# Variants of a minibinder against the ATP synthase epsilon chain

The target is the ATP synthase epsilon chain from Hellea sp.

Target sequence: MSSTLKFSLVSPESELFSGEVIHVDVPGTEGDMGIHPMHAPLMAAIRTGIINVHLSDENVRFFVQGGFADVTTGELIILAEKACLIGDIDREEIKNDIEFAKESLAHLEGEAALSMQQNLDGLQYVLAN

Starting binder sequence: SLAQLLYLASVLIELFLSFLEKVKEQEIREELEERLGIDPDEEETEEERERRRKKRKRARAIFRKLFRRIKRRLGEAIEEEIAAENQ

This is the structural model for those sequences.
């Protein structure tokens, strides 16, 4: 149907989702994005956070870290270094990643520091939600 | 803008390198298991092995598509900049 979006979420280890959806909320590095079937073409980097997939009678949520989104007519493809269902997150691993990010920030400057700060903020957001 | 496209290309390159590292790690692990005579965990590994190959092939096709799209967009951005300079 022309009112659905073809969505794929792919990581190096697996294809986590493939199917038709109503729309997808994506945490872009330049701001949050809602991708609908008629969305204009777009390429964007994805910050650490939560992808929210809207199906007809339910939502499915994914944790994502290190991603890239490509929007074409009626299709959204997301590539991610790490991704899983939000219910499958390893909270202890997230806590360890938070501590590593804090330690890394003490030694980073410029663009690298900005990127690591976004990663830290996203990891904290994921634990709180 | 041309700067934004270059940034996006760098992100895609890093993701591609991460993908290649994961594939290479898996290949090395499989070779070591074979050479050391370690019994595999899975009895029907051929079907699962084929599924992994299909997933790797699909991922490579996606990267190829995205790199082609970024290259096209970069070319268009450069041509637009040249045309604006000639006005």
């Amino acid at each position: 149907m022309s009112s659905t979006l073809k969505f794929s979420l792919v990581s190096p280890e697996s294809e986590l989702f493939s199917g038709e959806v109503i729309h997808v909320d994506v945490p872009g590095t330049e701001g949050d994005m809602g991708i609908h079937p008629m969305h204009a073409p777009l390429m964007a980097a994805i910050r650490t956070g939560i992808i929210n997939v809207h199906l007809s009678d339910e939502n499915v949520r994914f944790f994502v870290q290190g991603g890239f989104a490509d929007v074409t007519t009626g299709e959204l493809i997301i590539l991610a270094e790490k991704a899983c269902l939000i219910g499958d997150i390893d909270r202890e691993e997230i806590k360890n990643d938070i501590e590593f990010a804090k330690e890394s920030l003490a030694h980073l400057e410029g663009e690298a520091a900005l990127s690591m700060q976004q990663n830290l903020d996203g990891l904290q957001y994921v634990l709180a939600n | 803008s041309l700067a934004q496209l270059l940034y996006l290309a760098s992100v895609l390159i890093e993701l591609f390198l991460s993908f290649l590292e994961k594939v290479k790690e898996q290949e090395i692990r499989e070779e070591l298991e074979e050479r050391l005579g370690i019994d595999p965990d899975e009895e029907e590994t051929e079907e699962e092995r084929e599924r992994r190959r299909k997933k790797r092939k699909r991922a490579r096709a996606i990267f190829r598509k995205l790199f082609r799209r970024i290259k096209r967009r970069l070319g268009e951005a450069i041509e637009e900049e040249i045309a604006a300079e000639n006005q």

All structures and outcomes described here come from computation, and no affinity has been measured.

## Y7F

The takeaway for Y7F is that predicted binding holds steady against the starting design, which serves as the reference. In the binder's first helix, F7 rests against target A45 as Y7 does, although binder V11 loses its contact with A45. The tyrosine hydroxyl appears dispensable, and the reference is unchanged.

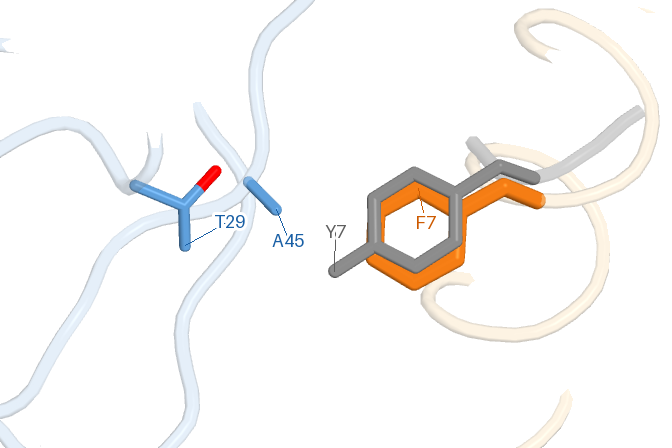
Y7F near target T29 and A45, with the old side chain in gray, the new one in orange and target residues in blue. Throughout, dashed lines are the polar contacts of just the one model drawn; the discussion ignores those that don't recur across predictions.

## Y7L/L15Q/R69N

Predicted binding after Y7L/L15Q/R69N is about the same. Binder L7 leaves target A45, and N69, in the second helix, gives up the arginine's salt bridge to target D70. Binder Q15 trades most of the leucine's packing for hydrogen bonds to the backbone of target G66 and L79. The binder shifts and its R56 pairs with target E13, so new polar contacts may offset the losses. The reference stays.

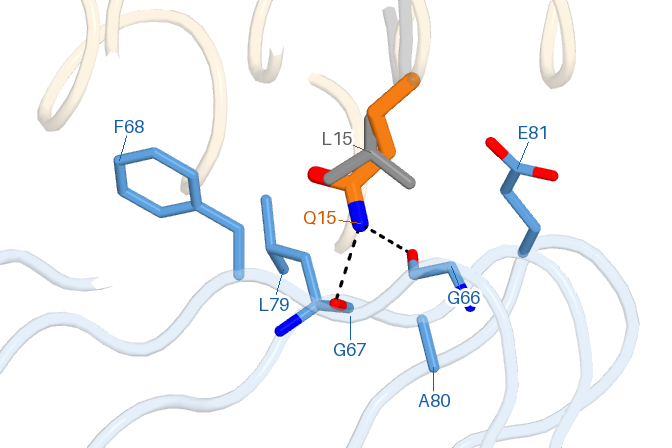
L15Q among target G66, G67, F68, L79, A80 and E81.

## V11L/K22H/I62V

With V11L/K22H/I62V, the binder is predicted to hold the target about as firmly. Its L11 keeps contact with target F68 but exchanges A45 for G67, while its H22 touches target E13 as well as P12. The smaller V62 moves from target I77 and L79 to V10. Packing seems to be redistributed without net gain, and the changes are not kept.

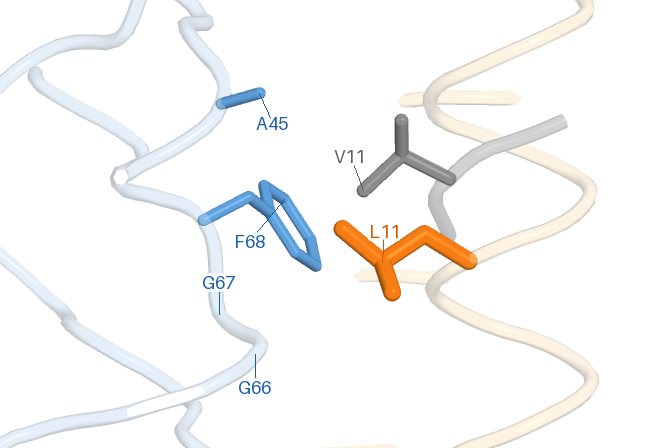
V11L beside target A45, G66, G67 and F68.

## A9S

For A9S, the prediction is that binding holds steady. Neither alanine nor serine at this first-helix position makes lasting contact with the target, so the added hydroxyl has no partner there. The starting design remains the reference.

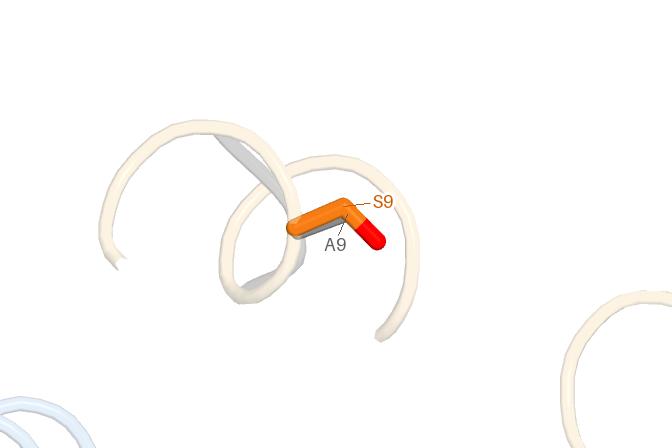
A9S, with no target residue near enough to be drawn.

## V11A/F19D/L66M

Predicted binding after V11A/F19D/L66M is much weaker, and the variant is dropped. In the reference, binder V11 covers target A45 and F68, F19 meets target P12, and L66 lies on target F68, D70 and L79. The variant cannot be placed reliably on the target, so its contacts are unknown. Shrinking one nonpolar side chain and charging another could be costly, but no single change can be blamed.

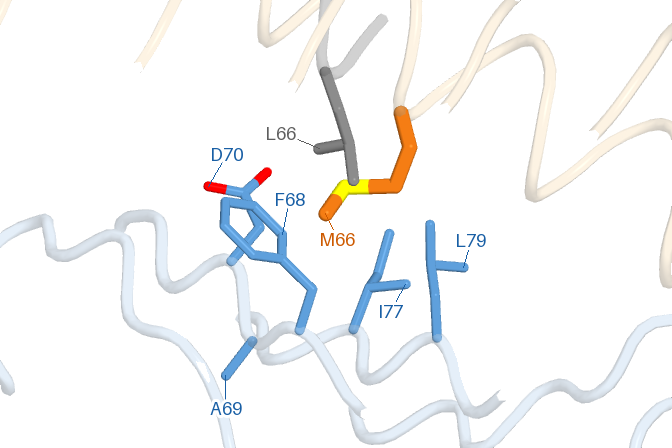
L66M with target F68, A69, D70, I77 and L79.

## L15W/R58K/R73E

With L15W/R58K/R73E, the binder is expected to hold the target less firmly. Its W15 retains target G67, F68 and L79 but loses A80 and E81. Binder K58 lacks the arginine's hydrogen bond to target S8 and salt bridge to target E15, while position 73 still only grazes target M43. The binder shifts, and its L8 leaves target M43 and A44. The bulky tryptophan may displace the first helix, though its effect is not isolated. The reference stays.

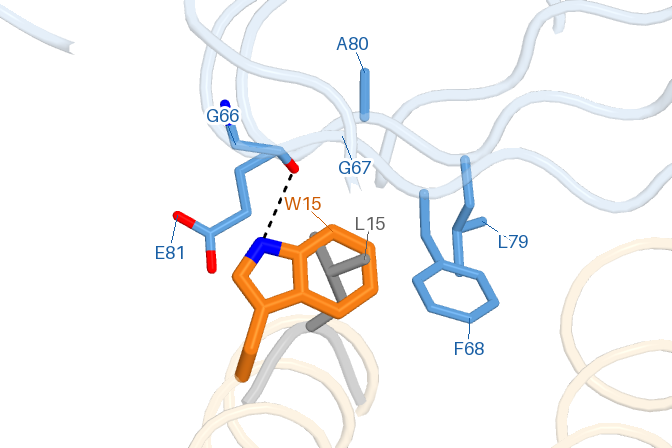
L15W among target G66, G67, F68, L79, A80 and E81.

## R58V

The takeaway for R58V is that modelled binding holds steady. Valine in the second helix only brushes target E15, forfeiting both the salt bridge and the hydrogen bond to target S8. These bonds apparently add little, which also makes R58K a less likely cause of the preceding decline. The change is not kept.

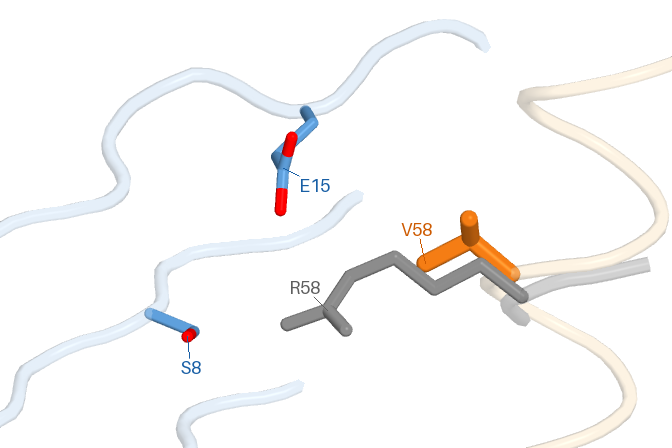
R58V near target S8 and E15.

## E14R

Predicted binding after E14R is about the same. Binder E14, in the first helix, has no lasting target contact, and the arginine only skims target E81, while binder L15 loses target G67. Reversing the charge yields no salt bridge, and the reference is unchanged.

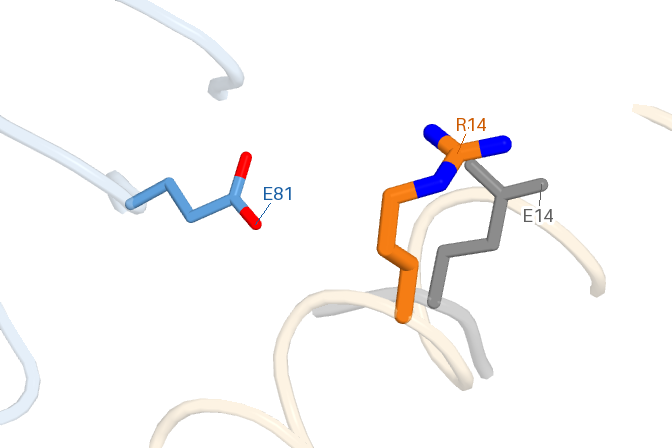
E14R near target E81.

## K55D

With K55D, the binder is predicted to hold the target more firmly. The second-helix lysine has only glancing contact with target S14 and E15, whereas aspartate sits against both and hydrogen-bonds to the E15 backbone. Binder S18 and K22 also gain hydrogen bonds to target E81, though binder L15 loses target A80. These bonds plausibly outweigh the repulsion between D55 and target E15. This variant becomes the reference.

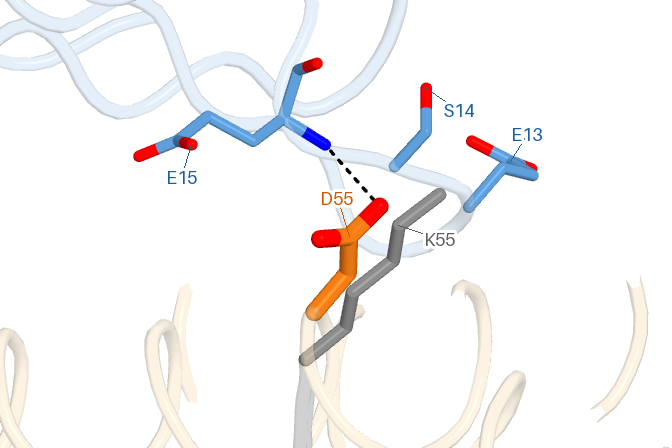
K55D beside target E13, S14 and E15.

## L8D/L12N/K22D

For L8D/L12N/K22D, predicted binding deteriorates sharply. Binder L8 normally covers target M43, A44, A45 and F68, but D8 loses that patch and lies near the like-charged target E30. Binder N12 brings a polar amide against target A45 and F68, and D22 loses target P12 and the E81 backbone bond. The binder docks differently, probably because this face of its first helix no longer matches a largely nonpolar surface. The K55D design remains the reference.

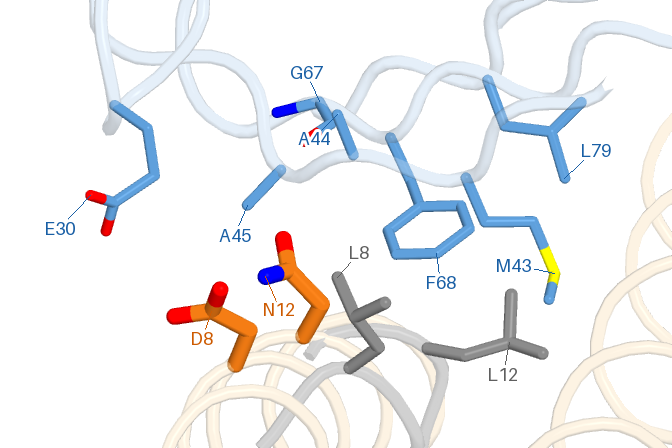
L8D and L12N with target E30, M43, A44, A45, G67, F68 and L79.

## F19M/A61E/I70L

Predicted binding after F19M/A61E/I70L is stronger. Binder M19 preserves the contact with target P12, and position 61 stays clear of the target. Where I70 touches only target M43, L70 lies across target F68, D70, I77 and L79. The binder shifts, bringing its A59 onto target S14 and its I62 onto target E15, while its D55 gives up the backbone bond and the close approach to that glutamate's charge. Broader packing by L70 is a plausible cause, although it is not tested alone. All three changes join K55D in the new reference.

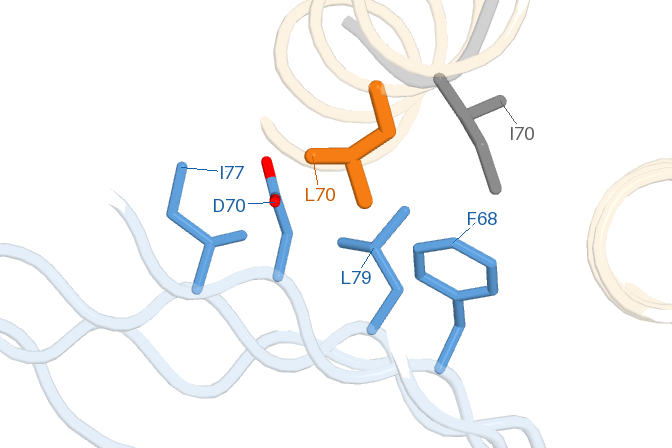
I70L with target F68, D70, I77 and L79, the old binder overlaid on the new pose.

## E14K/F63Y/L66V

With E14K/F63Y/L66V, the binder is predicted to hold the target less firmly. Its K14 only grazes target E81. In the second helix, Y63 keeps the phenylalanine's contacts with target V10, S11 and L79, loses P12 and hydrogen-bonds to the A80 backbone. Binder V66 adds target F68 and D70 to I77 and L79, while binder R69 loses its salt bridge to target E75. These mixed effects point to no single cause, and the reference stays.

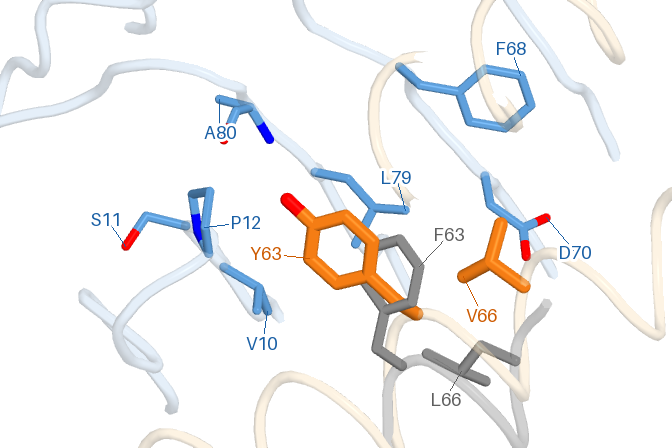
F63Y and L66V with target V10, S11, P12, F68, D70, L79 and A80, the old binder overlaid on the new pose.

## A59V/F63Y/L66V

The takeaway for A59V/F63Y/L66V is that predicted binding holds steady. Binder V59 exchanges target E13 for V10 while keeping S14, and Y63 retains only target L79. Binder V66 again reaches target F68 and D70, which binder L70 loses. F63Y/L66V is thus tolerated here, suggesting that E14K is harmful in the preceding variant or that A59V compensates in this one. The reference is unchanged.

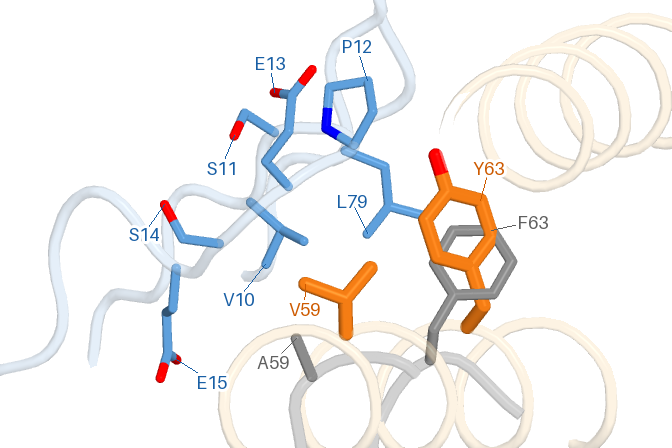
A59V and F63Y with target V10, S11, P12, E13, S14, E15 and L79, the old binder overlaid on the new pose.

## E14K

Predicted binding after E14K alone is much weaker. Neither residue has lasting contact with the target. Elsewhere, binder L15, A59 and I62 lose target A80, S14 and E15 respectively, while binder D55 regains its backbone bond. The contacts do not explain so large a decline, nor does positive charge alone, since E14R is neutral in the starting design. The change is dropped.

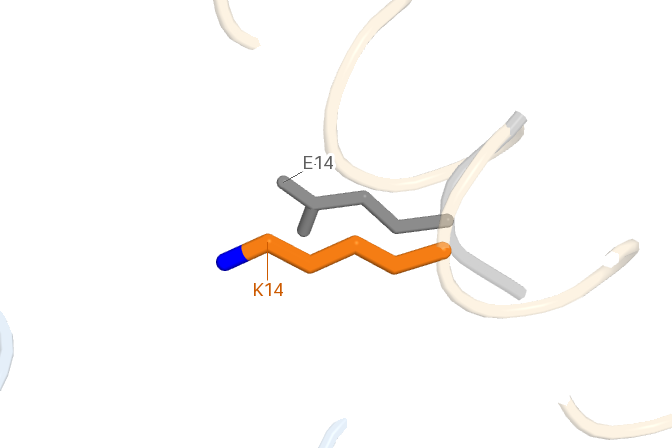
E14K, with no target residue near enough to be drawn.

## K71G

With K71G, the binder is expected to hold the target less firmly. Position 71 makes no lasting target contact in either design, yet the binder shifts and its A59, I62 and F63 lose target S14, E15 and V10 respectively. Glycine favors helices poorly, so it may loosen the second helix right beside L70. The reference stays.

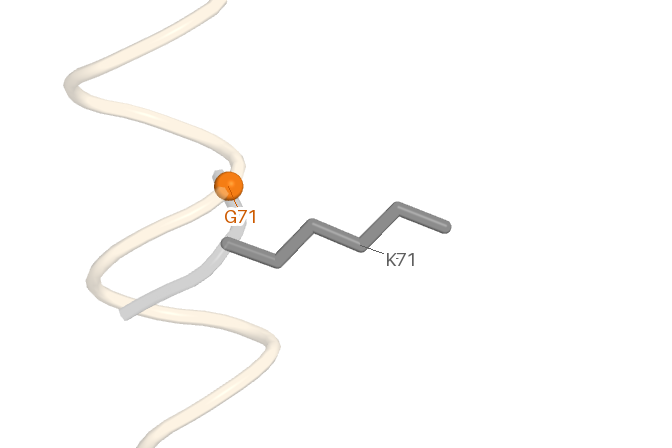
K71G, with the old binder overlaid on the new pose and no target residue near enough to be drawn.

## D39G/A59V/F63Y

For D39G/A59V/F63Y, computed binding holds steady. Binder position 39 lies in a loop and does not engage the target, which may be why glycine is tolerated. Binder V59 again meets target V10 and S14, and Y63 keeps only target L79, so the valine may partly fill in for the ring at V10. The changes are not kept.

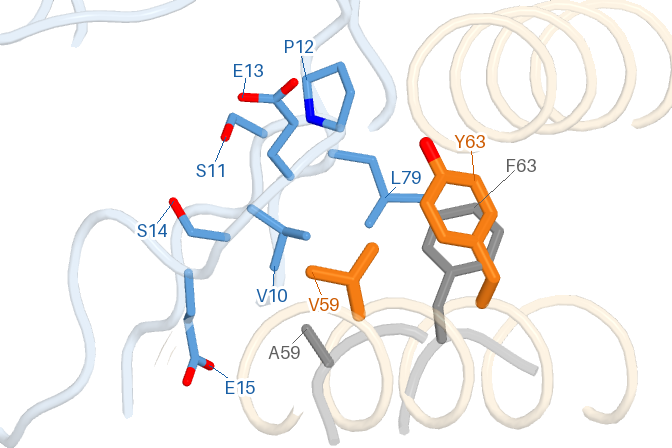
A59V and F63Y with target V10, S11, P12, E13, S14, E15 and L79, the old binder overlaid on the new pose.

## E14K/E33I/L66V

Predicted binding after E14K/E33I/L66V is weaker. Binder K14 skims target E81, and position 33 remains off the interface. Binder V66 again adds target F68 and D70, but in the first helix V11 loses target A45 and L15 loses target G67 and F68. E14K is the likeliest cause, given its effect alone. The reference is unchanged.

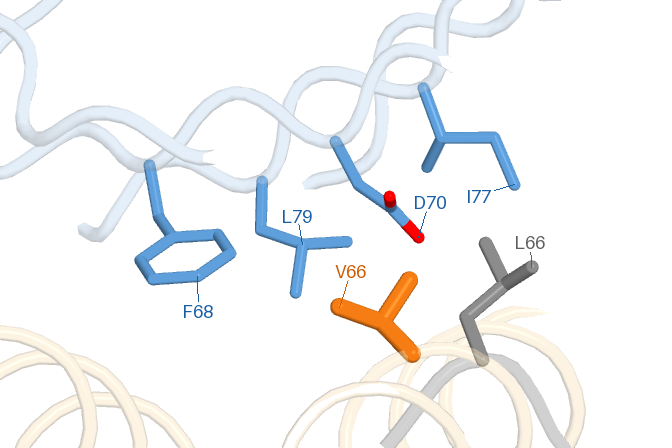
L66V with target F68, D70, I77 and L79, the old binder overlaid on the new pose.

## L15I

With L15I, the binder is predicted to hold the target less firmly. Isoleucine keeps target G67, L79 and E81 and gains G66, but loses F68 and A80. The binder shifts, and its A59, I62 and F63 each lose a target contact. Because the two side chains are isomers, the likely problem is shape, with isoleucine branching closer to the backbone. Leucine is retained.

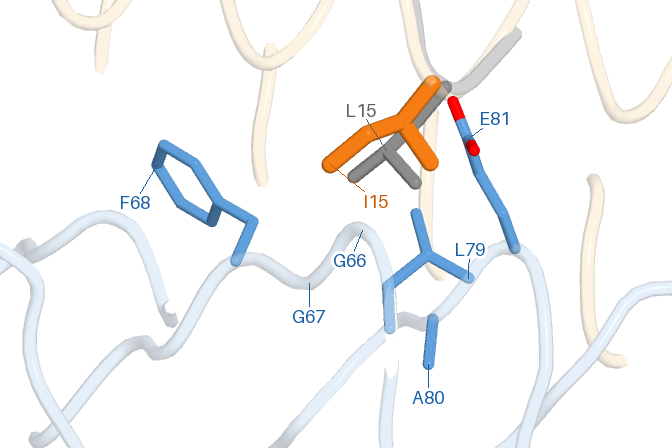
L15I among target G66, G67, F68, L79, A80 and E81.

## F63L

The takeaway for F63L is that predicted binding deteriorates sharply. Binder F63 spans target V10, S11, P12 and L79, whereas leucine reaches only L79. The binder shifts, and its L15 loses target F68 and A80. Y63 also touches only L79 in the neutral variants containing A59V, so the lost contacts are not a full explanation. Aromatic bulk may help seat the helices, or V59 may compensate in those variants. The reference stays.

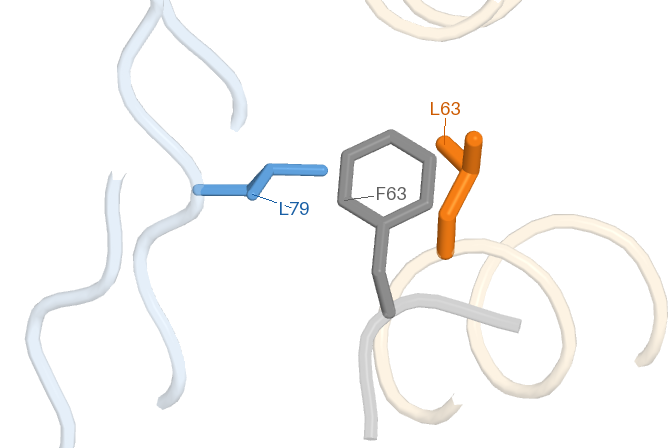
F63L beside target L79, the old binder overlaid on the new pose.

## Overall best design

The best design carries F19M/K55D/A61E/I70L. It is predicted to bind much more strongly than the starting design, and its interface is modelled with confidence.

Final binder sequence: SLAQLLYLASVLIELFLSMLEKVKEQEIREELEERLGIDPDEEETEEERERRRKDRKRAREIFRKLFRRLKRRLGEAIEEEIAAENQ

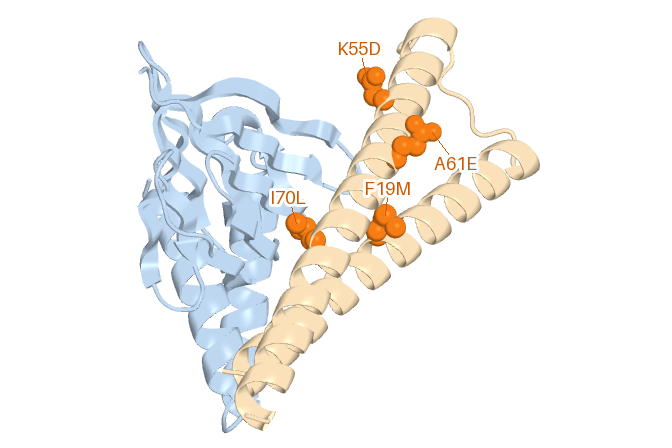
The final complex, with the target in pale blue, the binder in pale orange and side chains that differ from the start as orange spheres.

## What the predictions favor for this target

The predictions favor two helices presenting nonpolar side chains to the target's strands. In the binder's first helix, L8, V11 and L12 cover the region around target A45 and F68, and leucine at 15 fits between target F68 and E81 better than isoleucine. Binder M19 meets target P12, while S18 and K22 hydrogen-bond to target E81.

In the second helix, the predictions favor an aromatic residue at 63, with phenylalanine linking target V10–P12 to L79. Nonpolar residues at 59, 62 and 66 flank it, and leucine at 70 covers target F68, I77 and L79. Aspartate is preferred to lysine at 55, although its backbone bond does not persist in the final design. Binder R58, R69 and R73 form salt bridges with target E15, E75 and D70 respectively, but R58 is replaceable in the starting design.

The single changes to avoid are F63L, L15I, E14K and K71G, the last two despite lying off the interface. Combinations that put charged or polar residues at binder positions 8, 12 or 19 also fare poorly in the predictions, as does the one with tryptophan at 15, although their individual effects are unresolved.